Q: What is the target, and where does the binder sit?

A: It is ribosomal RNA large subunit methyltransferase H from Burkholderia ambifaria. A nanobody is modelled against a largely helical site that also includes loops and part of a strand. Every structure and binding effect here is a computational prediction, not a measurement.

Q: The target sequence is: MKLFILAVGHKMPGWIASGFDEYTKRMPPELRIELREIKPELRSGGRSADSVMAAERQKIEAALPKGARIVALDERGRDWTTMQLAQALPGWQQDGRDVAFVIGGADGLDPELKARADVLLRISSMTLPHGMVRVLLAEQLYRAWSITQNHPYHRA

The starting nanobody is: EVQLLESGGGEVQPGGSLRLSCAASGFTLGNDLYSWYRQAPGKQREWVSTIMHFDPAIYAESVKGRFTISRDNAKNTLYLQMSSLRAEDTAVYYCAKLDLGDGLSFGNLKFYWGQGTLVTVKP

Predicted complex (target, then binder):
Amino acid sequence: MKLFILAVGHKMPGWIASGFDEYTKRMPPELRIELREIKPELRSGGRSADSVMAAERQKIEAALPKGARIVALDERGRDWTTMQLAQALPGWQQDGRDVAFVIGGADGLDPELKARADVLLRISSMTLPHGMVRVLLAEQLYRAWSITQNHPYHRA
Amino acid sequence: EVQLLESGGGEVQPGGSLRLSCAASGFTLGNDLYSWYRQAPGKQREWVSTIMHFDPAIYAESVKGRFTISRDNAKNTLYLQMSSLRAEDTAVYYCAKLDLGDGLSFGNLKFYWGQGTLVTVKP
């Protein structure tokens, strides 16, 4: 099983990438994380949010690993704790499907993509800078793994 | 009880410097995210900077290269060193702790906020 993060966002400041890498480099070989950045669609020319989201969906779908479990991040998703994520990891590993976490652009994720998702996890972007979401997700995956290993990191 | 207390705000001339402090009590600085936010009168609260357990710190574009966030675990204190201050930096500055123990459930993010410290950059 391989973990993928498909995130809409390009040319992020270098220190966001460094923060992301600090957590992903600590992941065990069996839970390696690959980032796939999706170039945002422009709102120029009076384009609707729906049009932008649909175009971003097409790019996301092209980048998805075949047969992957889709975990979409959305404001209307389910609330999960780090413990629930940690409890899901062994079952996902046993299933053997790759897992792709999908983070939308400024307008969110297209409804067709959300309907395809195996899990819709709640996220609010109102208090977090957009590039921070991928950093927080990487930290949460590392923390979830540390729980499964009883590693001191999760207890701090 | 988790508490955050900001200090070090005040009046400064354009181009000047200030160092803000955020004393934590009721917990020890750990693996959560620690941040500075600011709110100008009549504006929404905006993110300024975050320091994580592992380096590096991250910054809003409007303050990058001028502000430095740091932490001193022995003093249980978070800092924001501000330099090259501009009139648009005038705001109440808040220290914040984001409790990552709540996981991916970001819809009800558990933030602990300080009371704020006022920074005024004279025109």

Numbering sequentially along each chain, how do they meet?

A: The binder's CDR2 lies against target Trp15, Tyr23 and Tyr153, while CDR3 reaches target Thr82, Ile123 and Leu136. Each variant carries binder mutations and is compared with the reference, the best design so far.

Q: Good or bad for binding: L33I, I58L and L104F?

A: Neither, by prediction, so the reference stays. Binder positions 33 and 58 keep their partners. Binder Phe104 trades target Leu85, Leu121 and Leu137 for Leu136 and a backbone hydrogen bond with Thr82.

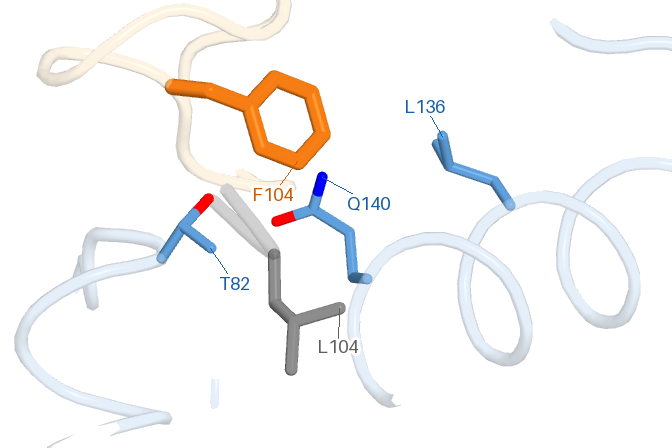
L104F near target Thr82, Leu136 and Gln140, with the old side chain overlaid in gray, the new in orange and target residues in blue. The close-ups each come from a single predicted structure, whose polar contacts are dashed; the text goes by what most predictions agree on, which may be fewer bonds.

Q: Is L100H harmful or helpful to the complex?

A: Harmful, in the model. Binder Leu100 rests against target Leu136 and Glu139, with backbone hydrogen bonds to Thr82 and Gln140. With histidine, the binder cannot be placed reliably; a polar ring may suit that partly greasy surface less well.

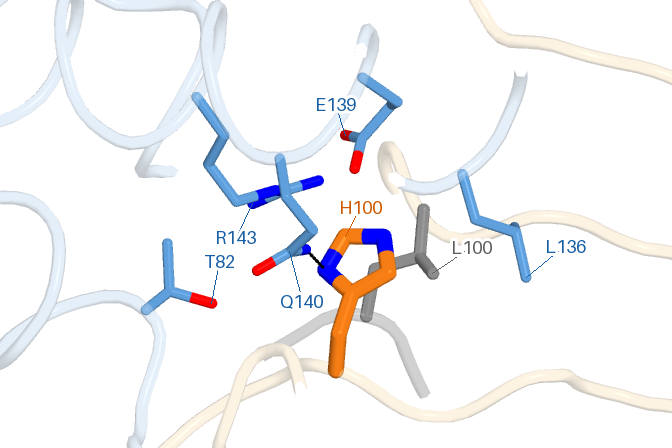
L100H with target Thr82, Leu136, Glu139 and Gln140.

Q: If we make F54Q, L100W and L104I, do we lose affinity?

A: Yes, predicted affinity falls. Three packing residues change, including binder Phe54, which sits among target Tyr23, Tyr142 and Tyr153. No dependable pose emerges, and the blame cannot be divided.

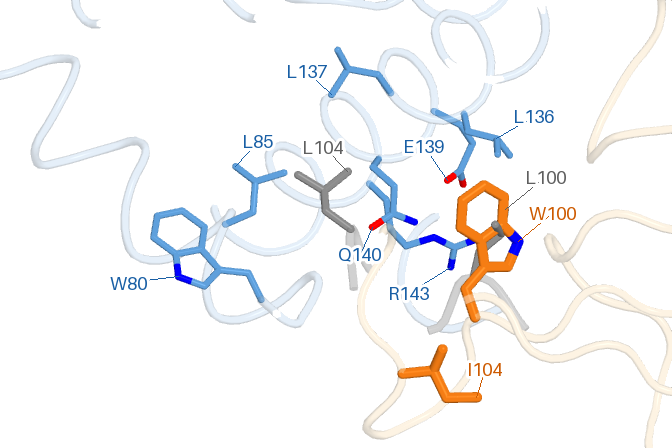
L100W and L104I with target Leu85, Leu136, Leu137 and Gln140.

Q: Does the Y59L, G101T and F106Y variant lose affinity?

A: Yes, a large loss is predicted. Binder Tyr59 and Gly101 only graze the target, whereas Phe106 lies against target Ile123 and Leu136. Burying a hydroxyl there could be costly, but the new pose is too uncertain to tell.

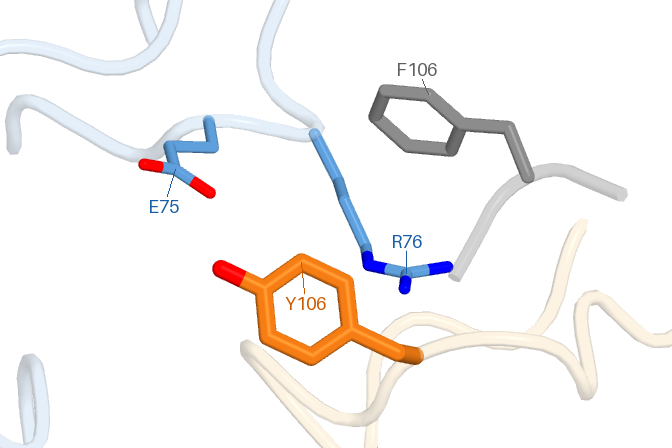
F106Y, old binder overlaid, with target Glu75 and Arg76.

Q: Is L100N good or bad for binding?

A: Bad, by prediction, and the binder's placement is unclear. Asparagine, like histidine, is more polar than leucine, suggesting that hydrophobic contact with target Leu136 matters in this reference.

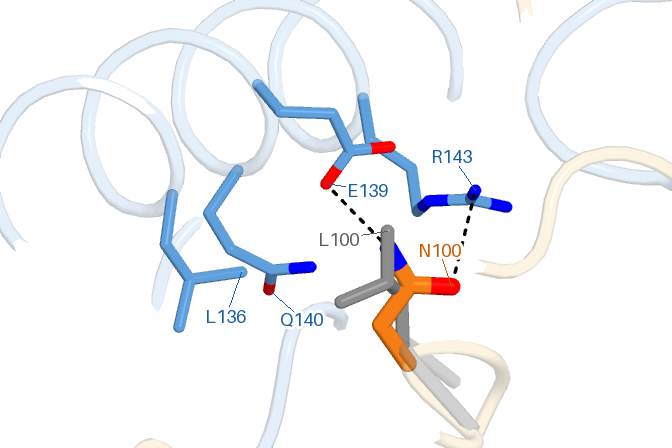
L100N with target Leu136, Glu139, Gln140 and Arg143.

Q: Do F54I, Y59F and F111Y harm or help the complex?

A: They are predicted to harm it, and leave no trustworthy pose. Of the binder residues replaced, only Phe54 has substantial contacts, making its loss a plausible but unproven cause.

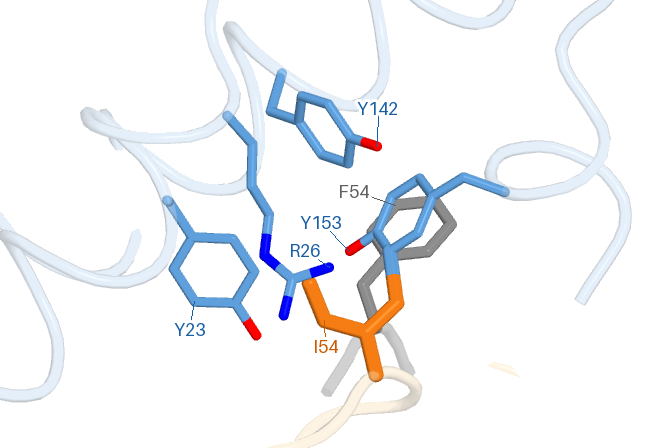
F54I, old binder overlaid, with target Tyr23, Arg26, Tyr142 and Tyr153.

Q: If we make H53W, F54L and F106L, do we lose affinity?

A: No, computed affinity is about level, and the starting design remains the reference. Binder Trp53 still meets target Tyr153, and binder Leu54 keeps most of phenylalanine's partners. At binder position 106, backbone pairing moves from target Arg122 to Ser124.

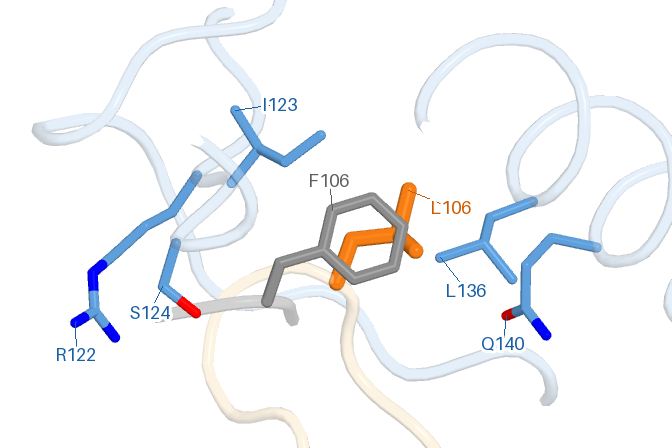
F106L with target Arg122, Ile123, Ser124 and Gln140.

Q: Does the L104W variant lose affinity?

A: No, it gains predicted affinity and becomes the reference. Binder Trp104 leaves target Leu85, Leu121 and Leu137, keeps Gln140 and pairs its backbone with Thr82. The larger ring may seat the loop better. Phenylalanine makes the same bond in a neutral variant, so that bond is an incomplete explanation.

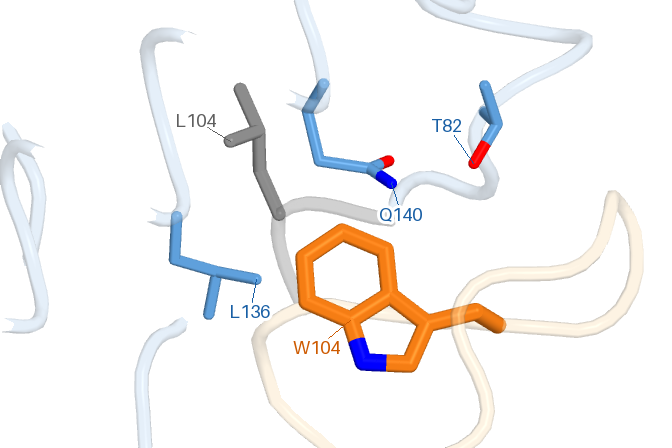
L104W, old binder overlaid, with target Thr82, Leu136 and Gln140.

Q: Good or bad for binding: P56V, I58L and K110R?

A: Good, in the model, and all three carry forward. Binder Pro56 touches target Ser18, whereas valine meets Gly19 and Glu22. Binder Leu58 keeps target Trp15 and Met132 but loses Ile16, and binder position 110 makes no lasting contact either way. Valine may fit against the target helix better, though its effect is not isolated.

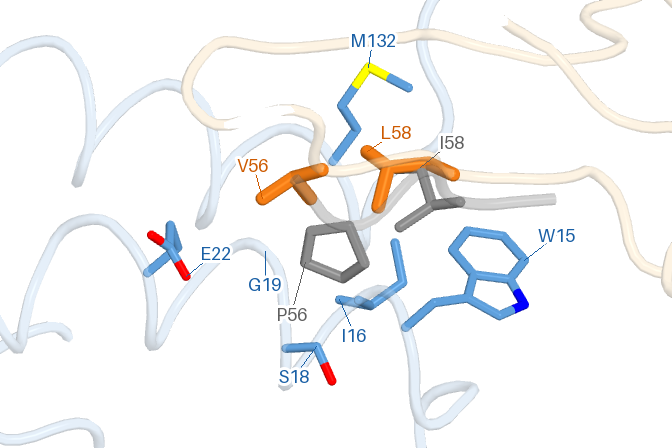
I58L and P56V with target Trp15, Ser18, Gly19, Glu22 and Met132.

Q: Are Y59F, D102S and F111Y harmful or helpful?

A: Helpful, by prediction, and this becomes the reference. Where binder Asp102 hardly engages, serine pairs its backbone with target Thr82 and Met83 and nestles against Met83, perhaps because it is small and uncharged. Binder Phe59 adds a backbone hydrogen bond to target Trp15, while binder Tyr111 stays peripheral. The credit belongs to the set.

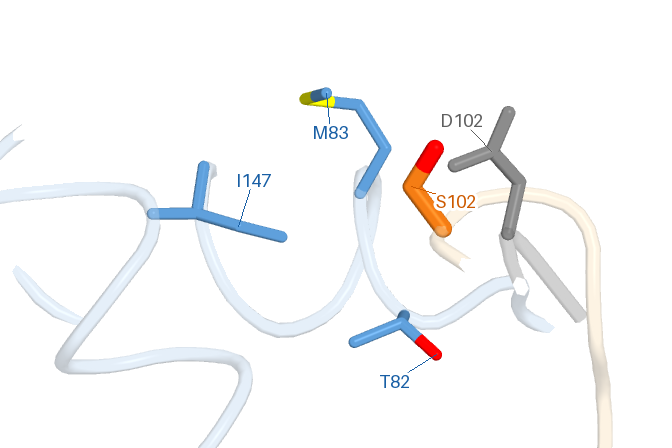
D102S with target Thr82, Met83 and Ile147.

Q: If we make H53F, W104G and F106L, do we lose affinity?

A: Yes, modelled affinity falls. Binder Gly104 keeps the backbone bonds to target Thr82 but has no side chain to cover Gln140, and may loosen the loop. Binder Phe53 and Leu106 retain their predecessors' contacts, though either could contribute.

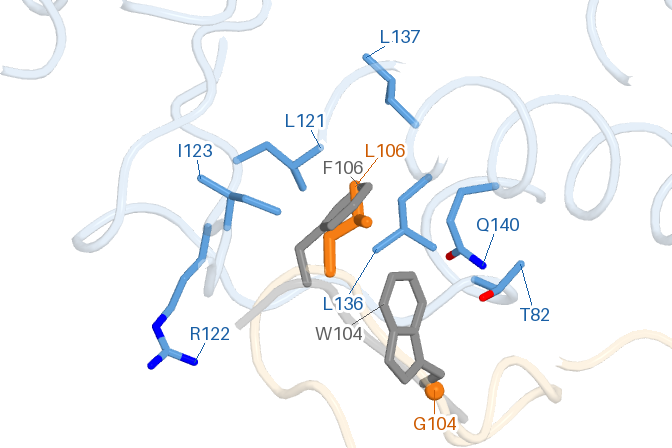
F106L and W104G with target Thr82, Ile123, Leu136 and Gln140.

Q: Does the H53R, F59Y and S102D variant lose affinity?

A: No, predicted affinity is roughly preserved, and the reference stands. In the binder, Arg53 keeps histidine's contacts, Tyr59 loses packing against target Trp15, and Asp102 lets go of target Met83. The lost contacts therefore seem dispensable in this combination.

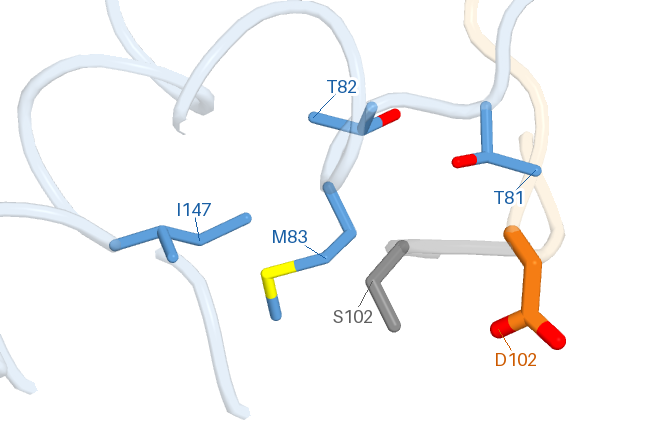
S102D with target Thr81, Thr82 and Met83.

Q: Good or bad for binding: M52F, F54E and S105Y?

A: Very bad, by prediction, and the binder shifts. Its Glu54 forms a salt bridge with target Arg26 but abandons Glu22, Tyr23 and Tyr142. Binder Phe52 swaps target Glu139 for Leu136, while binder Tyr105 moves onto target Leu136, Glu139 and Gln140. The charge pair may be poor compensation for lost hydrophobic packing.

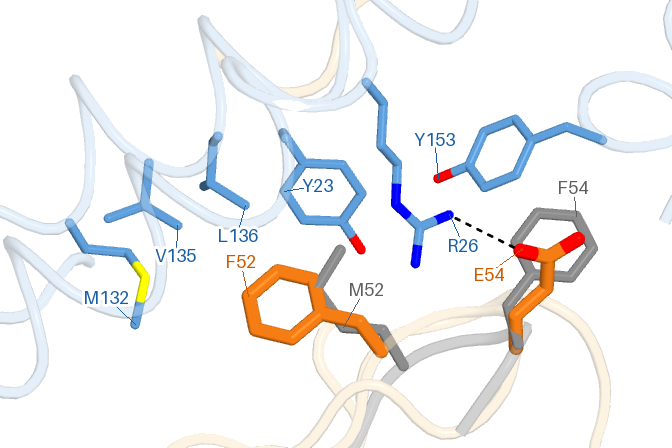
F54E and M52F, old binder overlaid, with target Tyr23, Arg26, Leu136 and Tyr153.

Q: Do L58Y, S105M and G107L harm or help the complex?

A: They do great harm in the model. Binder Tyr58 exchanges target Ile16 for Gly19, and binder Met105 gains packing around target Trp80. Replacing binder Gly107 moves its backbone bonds from target Arg122 to Ser124. Despite new contacts, the added bulk may strain the fit.

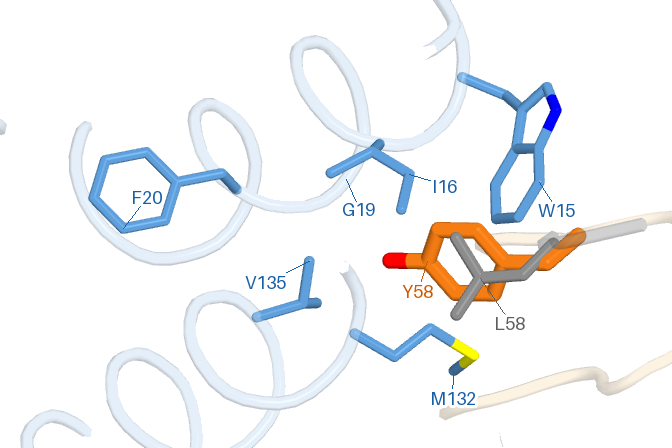
L58Y with target Trp15, Ile16, Gly19 and Met132.

Q: If we make F54L, F59Y and S102D, do we lose affinity?

A: No, predicted affinity holds about steady and the reference is unchanged, although the binder moves. Its Leu54 keeps only target Arg26 and Tyr142, its Tyr59 merely brushes target Trp15, and its Asp102 trades target Met83 for Thr81. New contacts elsewhere, such as a hydrogen bond from binder His53 to target Glu139, may compensate.

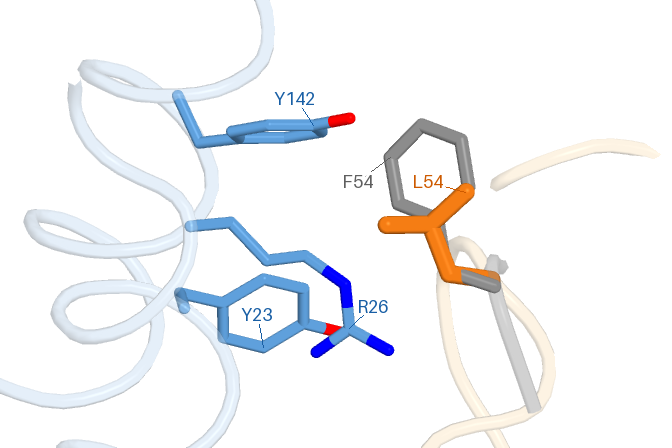
F54L, old binder overlaid, with target Tyr23, Arg26 and Tyr142.

Q: Does the G107W variant lose affinity?

A: Yes, computed affinity drops. Tryptophan lies along target Arg122, Ile123 and Ser124 and hydrogen bonds to Asp79, but glycine's backbone bonds to Arg122 vanish, as they do with leucine. That pairing may need glycine's flexibility or small size.

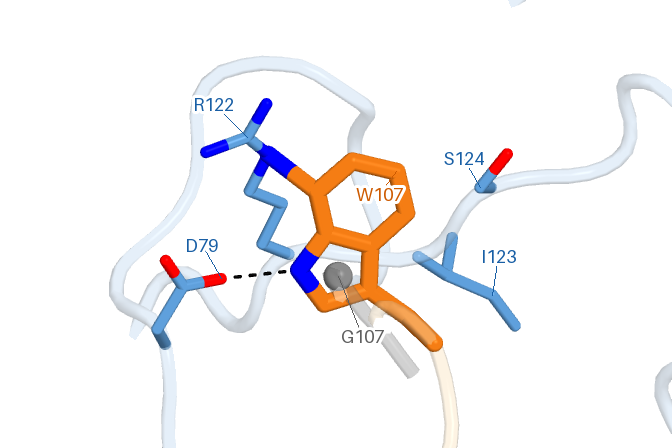
G107W with target Asp79, Arg122, Ile123 and Ser124.

Q: Good or bad for binding: F106L on its own?

A: Bad, in the model. Binder Leu106 keeps target Ile123, Leu136 and the backbone bond with Ser124, but no longer reaches Leu137 or Gln140. The larger ring probably fills this space better. The same mutation is part of a neutral variant of the starting design, so its cost may depend on the surrounding sequence.

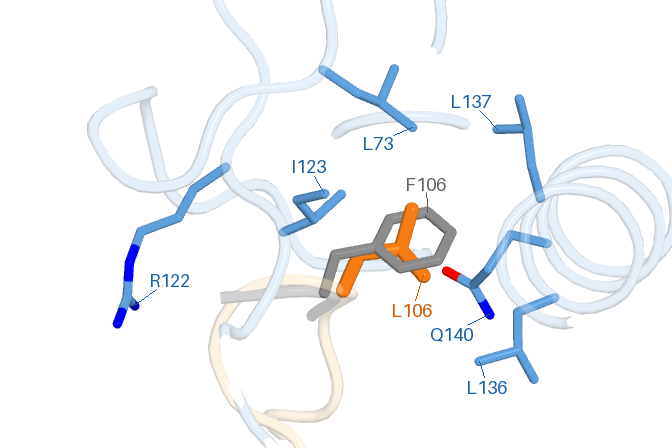
F106L with target Ile123, Leu136, Leu137 and Gln140.

Q: Are N31W, S105Q and F106L harmful or helpful?

A: Harmful, by prediction. Binder Trp31 rests against target Arg143, Tyr153 and Ala156 but gives up the hydrogen bonds that Asn31 makes to the first two. Binder Gln105 stays at the margin, and binder Leu106 again falls short of target Leu137 and Gln140. Since F106L is unfavorable alone, the part played by the other mutations is unclear.

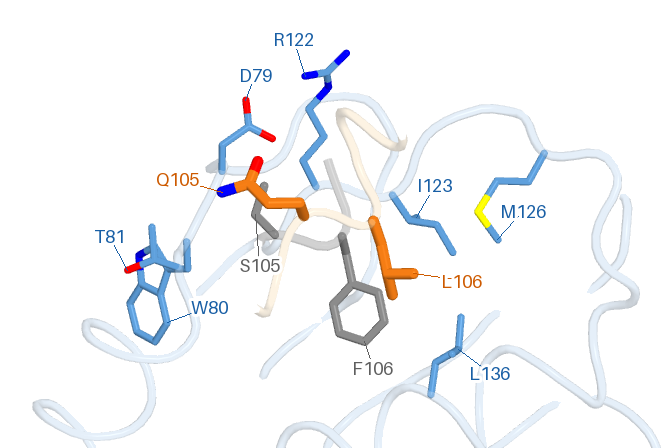
F106L and S105Q with target Trp80, Thr81, Ile123 and Leu136.

Q: If we make V56I, do we lose affinity?

A: No, modelled affinity is about the same, and the reference keeps valine. Both side chains meet target Gly19, Glu22 and Tyr23, so the extra carbon seems to fit without adding much.

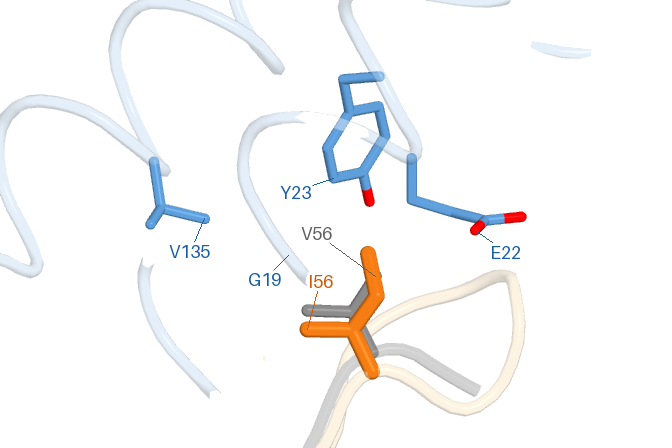
V56I with target Gly19, Glu22 and Tyr23.

Q: Which design comes out best overall?

A: The one carrying P56V, I58L, Y59F, D102S, L104W, K110R and F111Y. It is predicted to bind far better than the start, with moderate confidence in its interface. Its sequence is: EVQLLESGGGEVQPGGSLRLSCAASGFTLGNDLYSWYRQAPGKQREWVSTIMHFDVALFAESVKGRFTISRDNAKNTLYLQMSSLRAEDTAVYYCAKLDLGSGWSFGNLRYYWGQGTLVTVKP

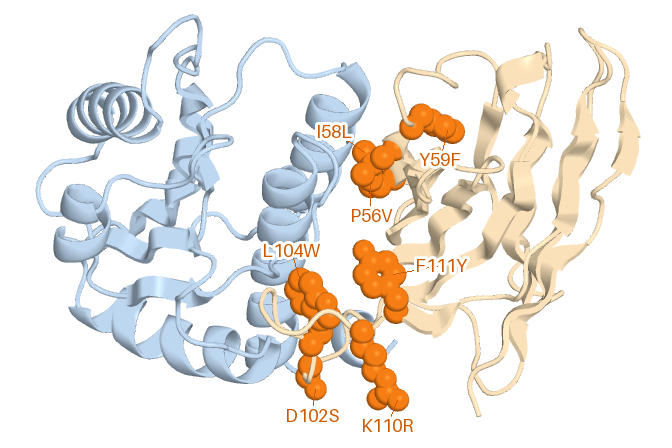
The final complex, with the target pale blue, the binder pale orange and side chains that differ from the start as orange spheres.

Q: What does this target want from a binder?

A: The predictions favor hydrophobic packing on its helices together with backbone hydrogen bonds to its loops and strand. In the binder's CDR3, that means tryptophan at 104 against target Gln140, the only gain traced to a single mutation, and phenylalanine at 106 among target Ile123, Leu136 and Leu137. Glycine is preferred at binder position 107, pairing with target Arg122, and leucine at binder position 100, at least in the starting design.

In CDR2, they favor a nonpolar residue at 54 among the target's tyrosines: phenylalanine, with leucine tolerated in combination. Valine or isoleucine suits binder position 56, and the best design sets Leu58 and Phe59 against target Trp15. In CDR1, it keeps Asn31 hydrogen bonded to target Arg143 and Tyr153.

The predictions argue against polar residues at binder position 100, bulk at 107 and shrinking 106 in the final design. Less certainly, since other mutations accompany them, they also disfavor polar or charged residues at 54 and glycine at 104.